# A minibinder on the surface of ribosomal protein L27

The binder covered a patch of 60S ribosomal protein L27 where strands and their adjoining loops lie beside the end of the target's chain. This surface mixes hydrophobic side chains with polar residues and exposed backbone. All structures here were generated by a model, and every effect on binding was predicted from them rather than measured.

Target sequence: MGKIMKPGKVVLVLSGRYAGRKAIVVKNYDEGTSDKPYGHAFVAGIDRYPRKVHKRMGKNKIHKRSKIKPFVKVVNYNHLMPTRYTVDFSFEKFSAKDLKDPAKRKKLRFNTRVRFEERYKSGKNKWFFQKLRF

Starting binder, 82 residues: SLPGETEEEEIARAKRRIAEIAVQVYGPESPGETIEEVLERFDEQLPYYRRLVRLNFPKLSDEIIDEVLAVAREALRALGDQ

In silico complex, binder last:
């Protein structure tokens, strides 16, 4: 599990508020921490997925449809299912402890939304931006 | 279940979708990975696949889930027949 859970790995959330959602690993804690003595990860994921866009759409329509509602959360490895997919996102200087600070949490969610929307508009990582449907 | 879908149709859909996802998401991860290595990785991850099935097909019994996962495993194994 630990060698699979590296920064940038795409995972599926299996329980909780965001069950069924895709997320990326921002920081992994394979050995746990003093307050969480189990494998866990800080993840950034997609709560509300963007709508499909086509190059023939007007710029304003593309912008509106490309909106993404992100989430950031610390999740036990038991509730994360790794996939073969990876993305390269930089969340320099952020850790699980930063989620406890409301100001840092807000900044991180904002930065995550900006990075997700930019990547979606560029056409990269298409699988990540599609909600998994059964 | 989908509107108008019978139990048999739901089971068939689960088998198809879970097998497709297994091949797409958890197939060979690197050049040179053998099908045997893929199947070992799939088997290690079975508890997570089971939870994925329960999350998305909550009405299926444990016995039916076993059948769904067996179909997914065979889909991965069949990649080696190419």

The binder's first helix ran past target Phe134, Leu132 and Trp127, leading into a loop beside target Arg84. Its second helix lay across target Met81, Leu12 and Leu14. Each mutant was made from, and compared with, the best design up to that point, called the working design.

## The second helix and its neighbors

The first change was Tyr48Leu, in the binder's second helix, where the tyrosine had rested against target Met1, Leu14, Asn78 and Met81. With this change, the binder was predicted to grip the target more tightly than the starting design did. Leucine kept those contacts except Met1, suggesting that the bulky ring was more than this site comfortably held. Leu48 entered the working design.

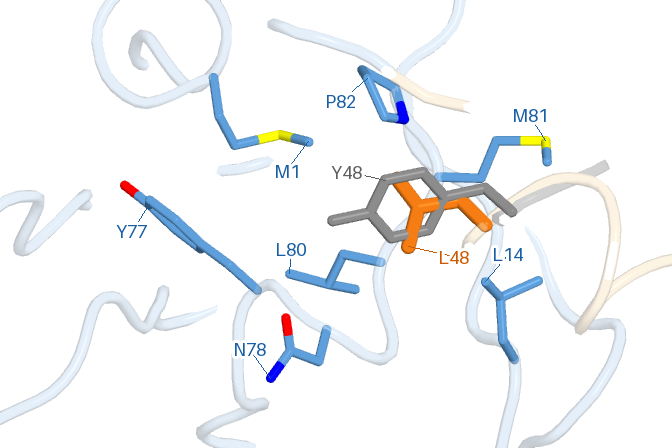
Tyr48Leu near target Met1, Leu14, Asn78 and Met81, with the old side chain gray, the new one orange and target residues blue. These views use one predicted model apiece and draw its polar contacts as dashes; the description keeps to bonds found in a majority of the models.

Phe57His altered the loop after the second helix, where the binder's phenylalanine met target Phe134. This mutant was predicted to bind worse than the working design. Histidine only grazed Phe134, and binder Leu55 lost target Leu14. A smaller, more polar ring probably made a poorer partner for the target's phenylalanine.

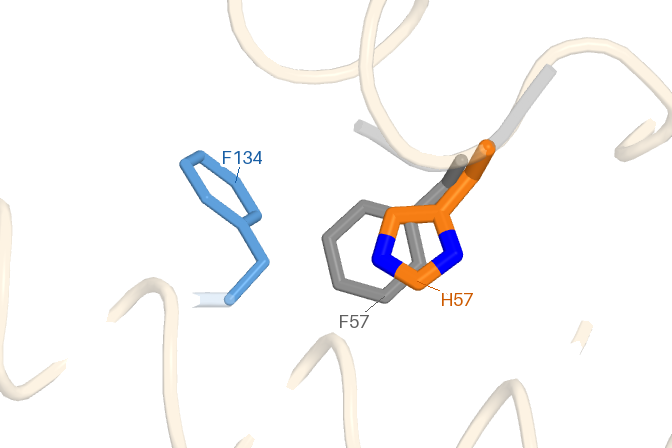
Phe57His beside target Phe134.

Leu48Thr replaced the leucine lying against target Leu14, Asn78 and Met81. On predicted binding it roughly tied with the working design, and leucine stayed. Threonine reached only Met81, so leucine's additional packing apparently counted for little.

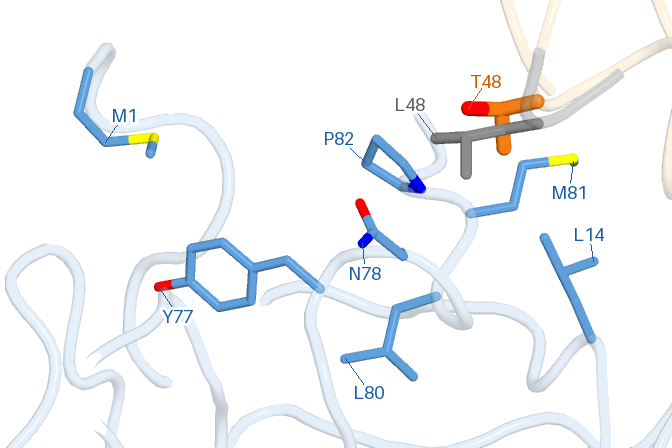
Leu48Thr near target Leu14, Asn78 and Met81.

Val25Ser and Leu55Met came together. Binder Val25, in the first helix, had touched target Thr83 and Trp127 and shared a backbone hydrogen bond with Arg84, while binder Leu55 had touched target Leu14 and Ala19. The mutant bound less strongly in the model. Serine kept only the backbone bond, whereas methionine kept leucine's partners and added target Gly20. Lost hydrophobic packing at position 25 was a plausible cause, though neither change was tested alone.

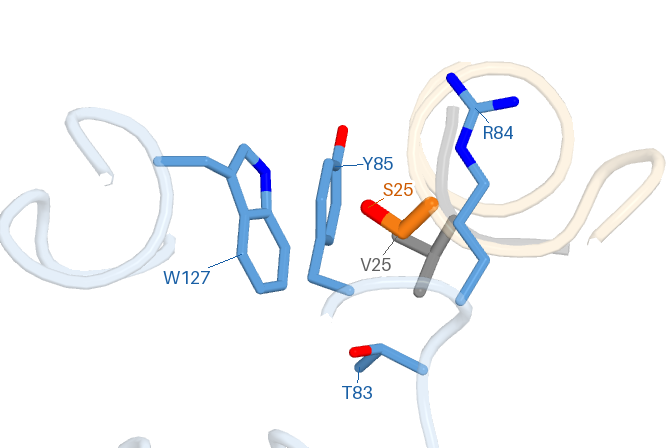
Val25Ser near target Thr83, Arg84 and Trp127.

Arg13Met was paired with Leu48Gln. The arginine, in the first helix, had hydrogen-bonded to the backbone of target Phe134, and the leucine had contacted target Leu14, Asn78 and Met81. Predicted binding strength shrank sharply. Binder Met13 found no lasting partner, Gln48 lost target Asn78, and binder Arg17 lost its bond to the backbone of target Arg133. A loosened hold on the target's tail may have mattered, but the two changes could not be separated.

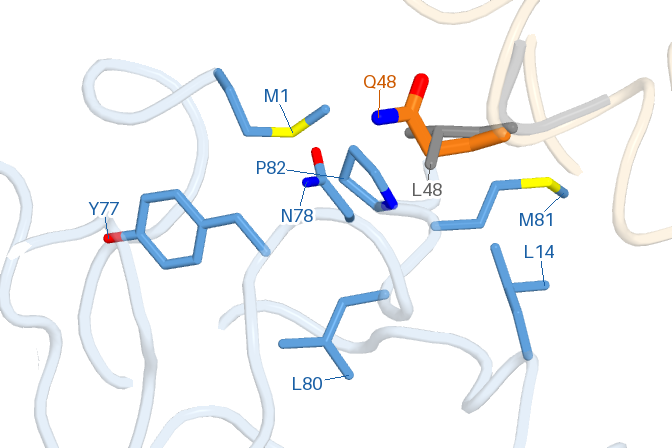
Leu48Gln near target Leu14, Asn78 and Met81.

Ile21Tyr and Phe57Leu replaced binder residues that both touched target Phe134, with the first-helix isoleucine also meeting Leu132. The computed interface was far worse than the working design's. Tyrosine added target Leu12 and Trp127, Leu57 made no stable contact, and packing shifted along the second helix. Crowding by tyrosine, loss of the ring at position 57, or both could have been responsible.

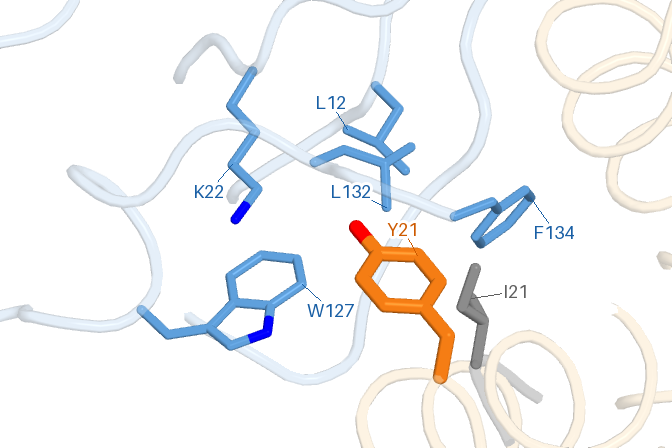
Ile21Tyr among target Leu12, Trp127, Leu132 and Phe134.

Leu48Lys put a long, positively charged side chain where leucine had met target Leu14, Asn78 and Met81. The binder was then expected to hold the target more tightly. Lysine kept those contacts, added target Leu80, and hydrogen-bonded to the backbone of Tyr77 and Leu80, although binder Leu55 slipped off target Leu14. Its carbon chain probably stood in for leucine while its amino group reached backbone carbonyls. Lys48 was carried forward.

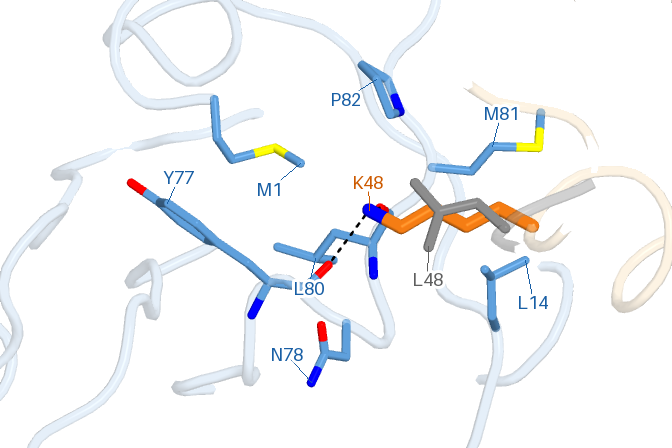
Leu48Lys near target Tyr77, Asn78, Leu80 and Met81.

## Around target Met81, Arg84 and Trp127

Gln24Gly and Glu29Met altered the first helix and the following loop. The glutamine had hydrogen-bonded to target Trp127 and, through its own backbone, to Tyr85, while the glutamate had leaned on target Arg84. The pair was predicted to bind far worse. Gly24 made only a backbone bond to target Arg84, and Met29 touched target Thr83 and Arg84. Binder Gln45 and Leu52 lost target Pro82 and Leu12, respectively. Glycine may have loosened the helix, and removing a negative charge beside an arginine may also have hurt.

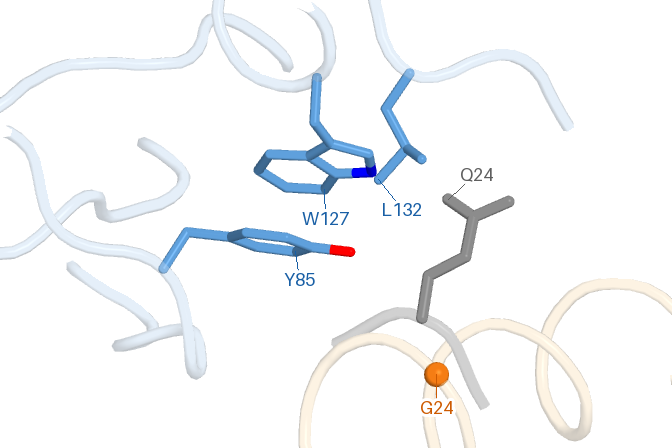
Gln24Gly near target Tyr85, Trp127 and Leu132.

Val25Ile slightly enlarged the side chain resting on target Thr83 and Trp127. The prediction was a near tie, so valine remained. Isoleucine preserved that packing and the backbone bond to target Arg84, and it also reached Met81. The site seemed to have room for the extra carbon without rewarding it.

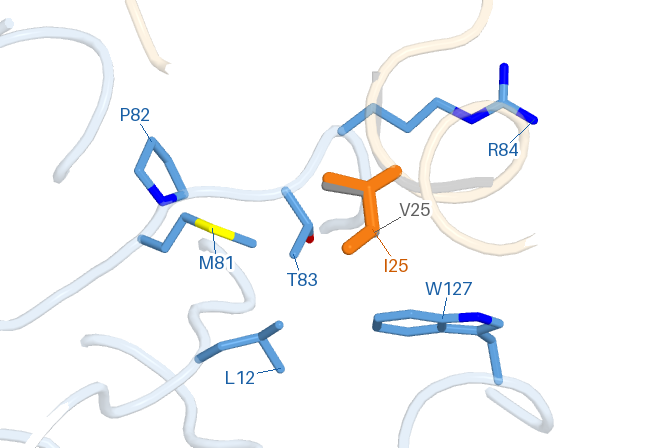
Val25Ile among target Met81, Thr83, Arg84 and Trp127.

Tyr49Leu removed a second-helix ring that lay against target Met81. In the model, this mutant bound about as strongly as the working design, and it was not kept. Leucine scarcely reached Met81, suggesting that the ring's contact contributed little.

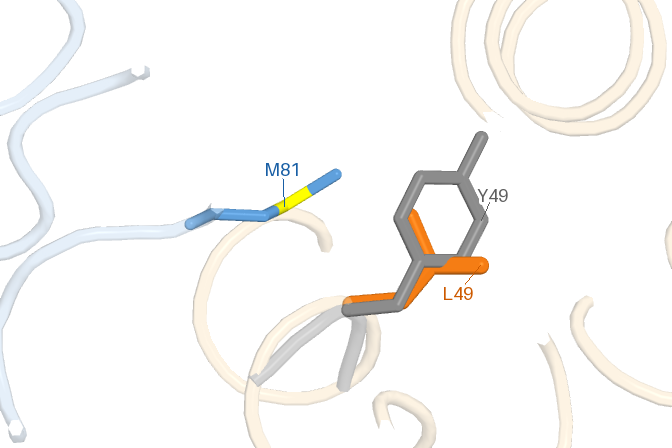
Tyr49Leu beside target Met81.

Gln24Glu introduced a negative charge at the residue hydrogen-bonded to target Tyr85 and Trp127. Predicted binding strength held roughly steady, and glutamine stayed. The backbone bond to Tyr85 disappeared, but the bond to Trp127 survived. Glutamate has a similar shape and can also accept a hydrogen bond from tryptophan, which probably made it an adequate substitute.

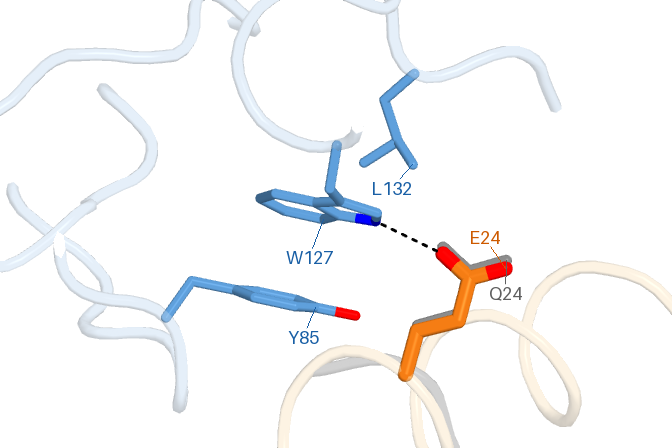
Gln24Glu near target Tyr85 and Trp127.

Val25Glu placed the same charge one residue along, where valine sat against target Thr83 and Trp127. The modelled interface was much poorer. Glutamate lost Thr83, touched target Tyr85 and hydrogen-bonded to Trp127, while binder Gln24 lost its own bond to that tryptophan. The cost of partly burying a charge probably outweighed the new contacts.

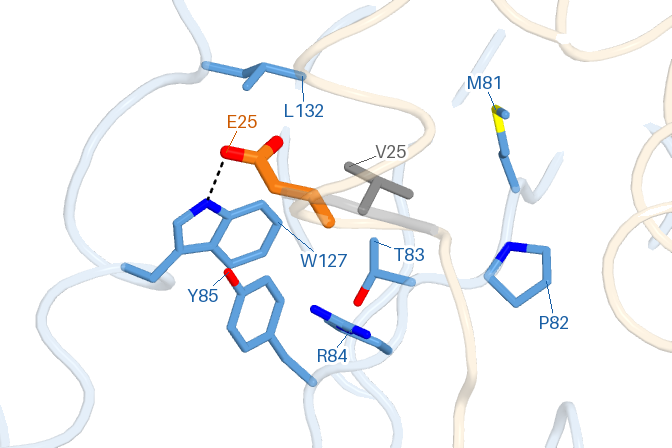
Val25Glu near target Thr83, Tyr85 and Trp127.

## The target's His79 and the binder's connecting loop

Arg51Thr shortened a second-helix residue that had touched target Leu14 and hydrogen-bonded to His79 and the backbone of Asn78. The predicted grip was about as tight as before, and arginine was retained. Threonine merely brushed Leu14, which binder Leu55 now touched again. The lost hydrogen bonds may have been worth little because water competes for such partners at a protein's surface.

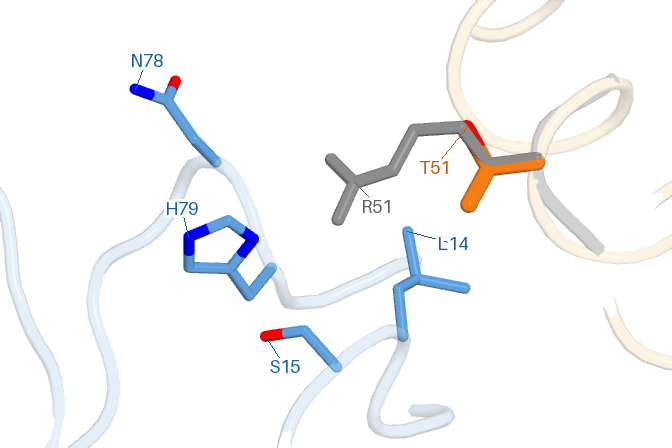
Arg51Thr near target Leu14, Asn78 and His79.

Gly27Tyr added a ring to the loop between the binder's first and second helices, where glycine's backbone had hydrogen-bonded to target Arg84. The mutant was expected to bind far worse. Tyrosine hardly met Arg84, and the backbone bonds from binder Pro28 to target Arg84 and from binder Gln24 to target Tyr85 were lost too. The loop probably needed glycine's small size or its unusual backbone freedom.

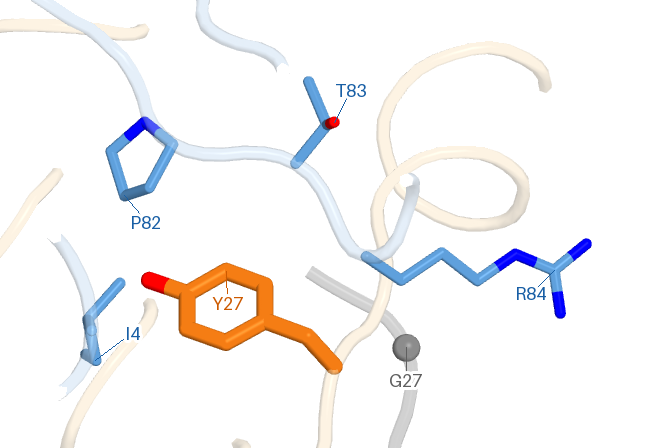
Gly27Tyr near target Pro82, Thr83 and Arg84, with the old binder overlaid on the new pose.

Tyr26Asp replaced the ring at the end of the first helix, which had touched target Met81. It came out about level on predicted binding and was not adopted. Aspartate formed a salt bridge with target Lys3, and binder Gln45 bonded to the backbone of target Pro82, while binder Leu52 lost target Leu12 and Met81. Polar gains may have balanced lost packing.

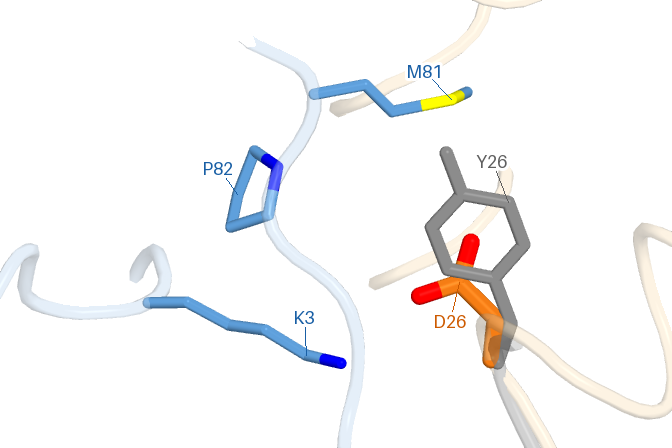
Tyr26Asp near target Lys3, Met81 and Pro82.

## The target's tail and the adjoining strands

Leu52Arg changed a second-helix residue nestled among target Leu12, Leu14, Met81 and Phe134. Computed binding was far weaker than the working design's. The model could not place this mutant reliably, so its contacts were unknown. A long, charged side chain was presumably a poor fit for such hydrophobic surroundings.

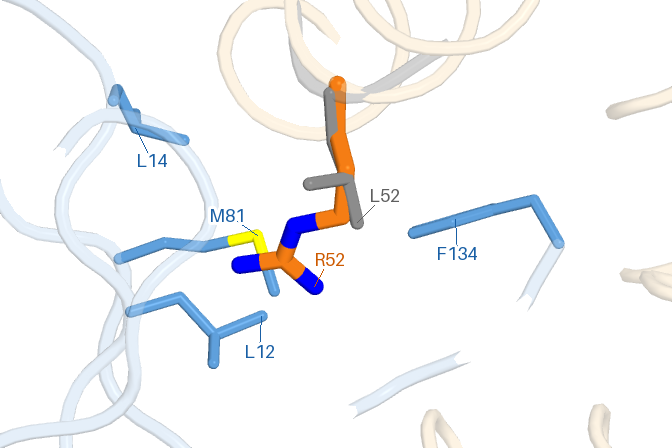
Leu52Arg overlaid on the earlier design's pose, among target Leu12, Leu14, Met81 and Phe134.

Ile21Met exchanged the branched side chain touching target Leu132 and Phe134 for an unbranched one. Predicted binding strength fell. Methionine kept only Phe134, and binder Leu52 lost its contact with that ring. Being hydrophobic was apparently not enough, and the more flexible chain may have fitted the tail less well.

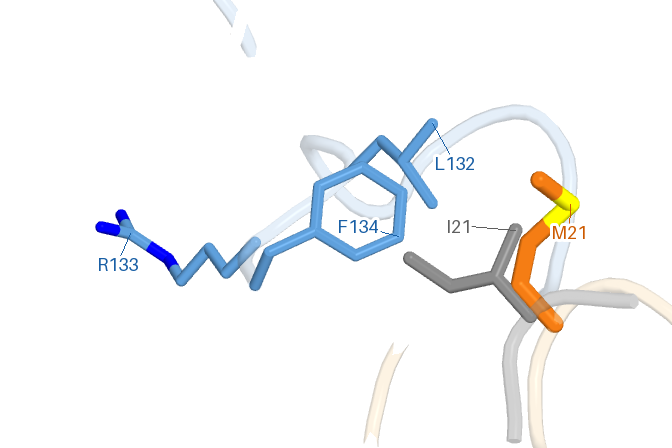
Ile21Met beside target Leu132, Arg133 and Phe134.

Gly27Trp replaced the loop glycine whose backbone bonded to target Arg84. The predicted interface was far worse. That bond survived and binder Leu52 lost target Leu12, so the contacts alone did not explain so large a drop. As with tyrosine, strain or crowding in the loop was a reasonable inference.

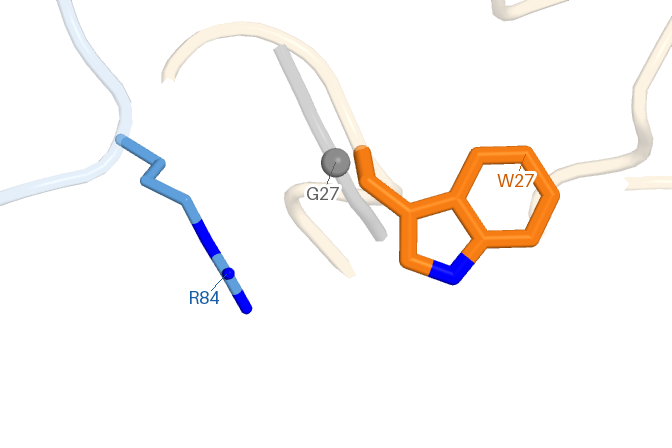
Gly27Trp beside target Arg84.

Ile21Asn and Val25Ile were combined in the first helix. Binder Ile21 had touched target Leu132 and Phe134, and binder Val25 had touched target Thr83 and Trp127. With both changes, the binder was predicted to grip more tightly. Asparagine kept Leu132, gave up Phe134 and hydrogen-bonded to the backbone of target Arg133, as binder Arg17 lost its bond there. Ile25 again reached target Met81. Because Val25Ile alone had tied, the gain probably came from asparagine pairing with the target's backbone, perhaps helped by the isoleucine. Both changes were kept.

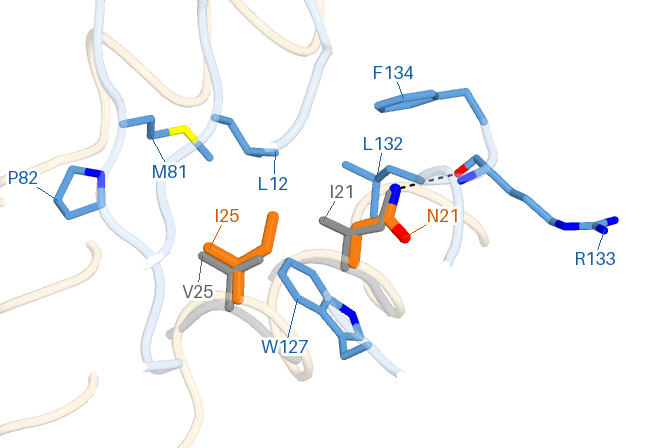
Ile21Asn and Val25Ile near target Met81, Trp127, Leu132, Arg133 and Phe134.

## The whole interface

The best design overall carried Ile21Asn, Val25Ile and Tyr48Lys. Its interface was modelled with confidence, and its predicted binding was far better than that of the starting design.

Final binder: SLPGETEEEEIARAKRRIAENAVQIYGPESPGETIEEVLERFDEQLPKYRRLVRLNFPKLSDEIIDEVLAVAREALRALGDQ

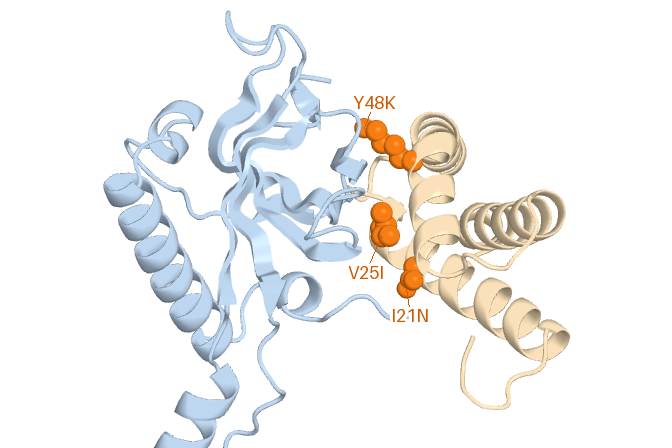
The final complex, with the target pale blue, the binder pale orange and side chains that differ from the start shown as orange spheres.

The predictions favored a binder with a hydrophobic center and polar side chains that reached the target's backbone. At the center, they favored leucine at binder position 52, valine or isoleucine at 25 against target Thr83 and Trp127, and phenylalanine at 57 against target Phe134. For the backbone bonds, they favored lysine at binder position 48, reaching target Tyr77 and Leu80, and asparagine at 21, tested only alongside Ile25, reaching target Arg133.

They also favored keeping glycine at binder position 27 and a hydrogen-bond acceptor, glutamine or glutamate, at 24. Binder Arg13 appeared worth keeping, although the evidence came from a paired change. Binder positions 26, 49 and 51 each tolerated the smaller residue tried there. The predictions argued against arginine at 52, glutamate at 25, large rings at 27, methionine at 21 and histidine at 57. On this surface, added polarity seemed to help where it met an available backbone partner and to hurt where it displaced close hydrophobic packing.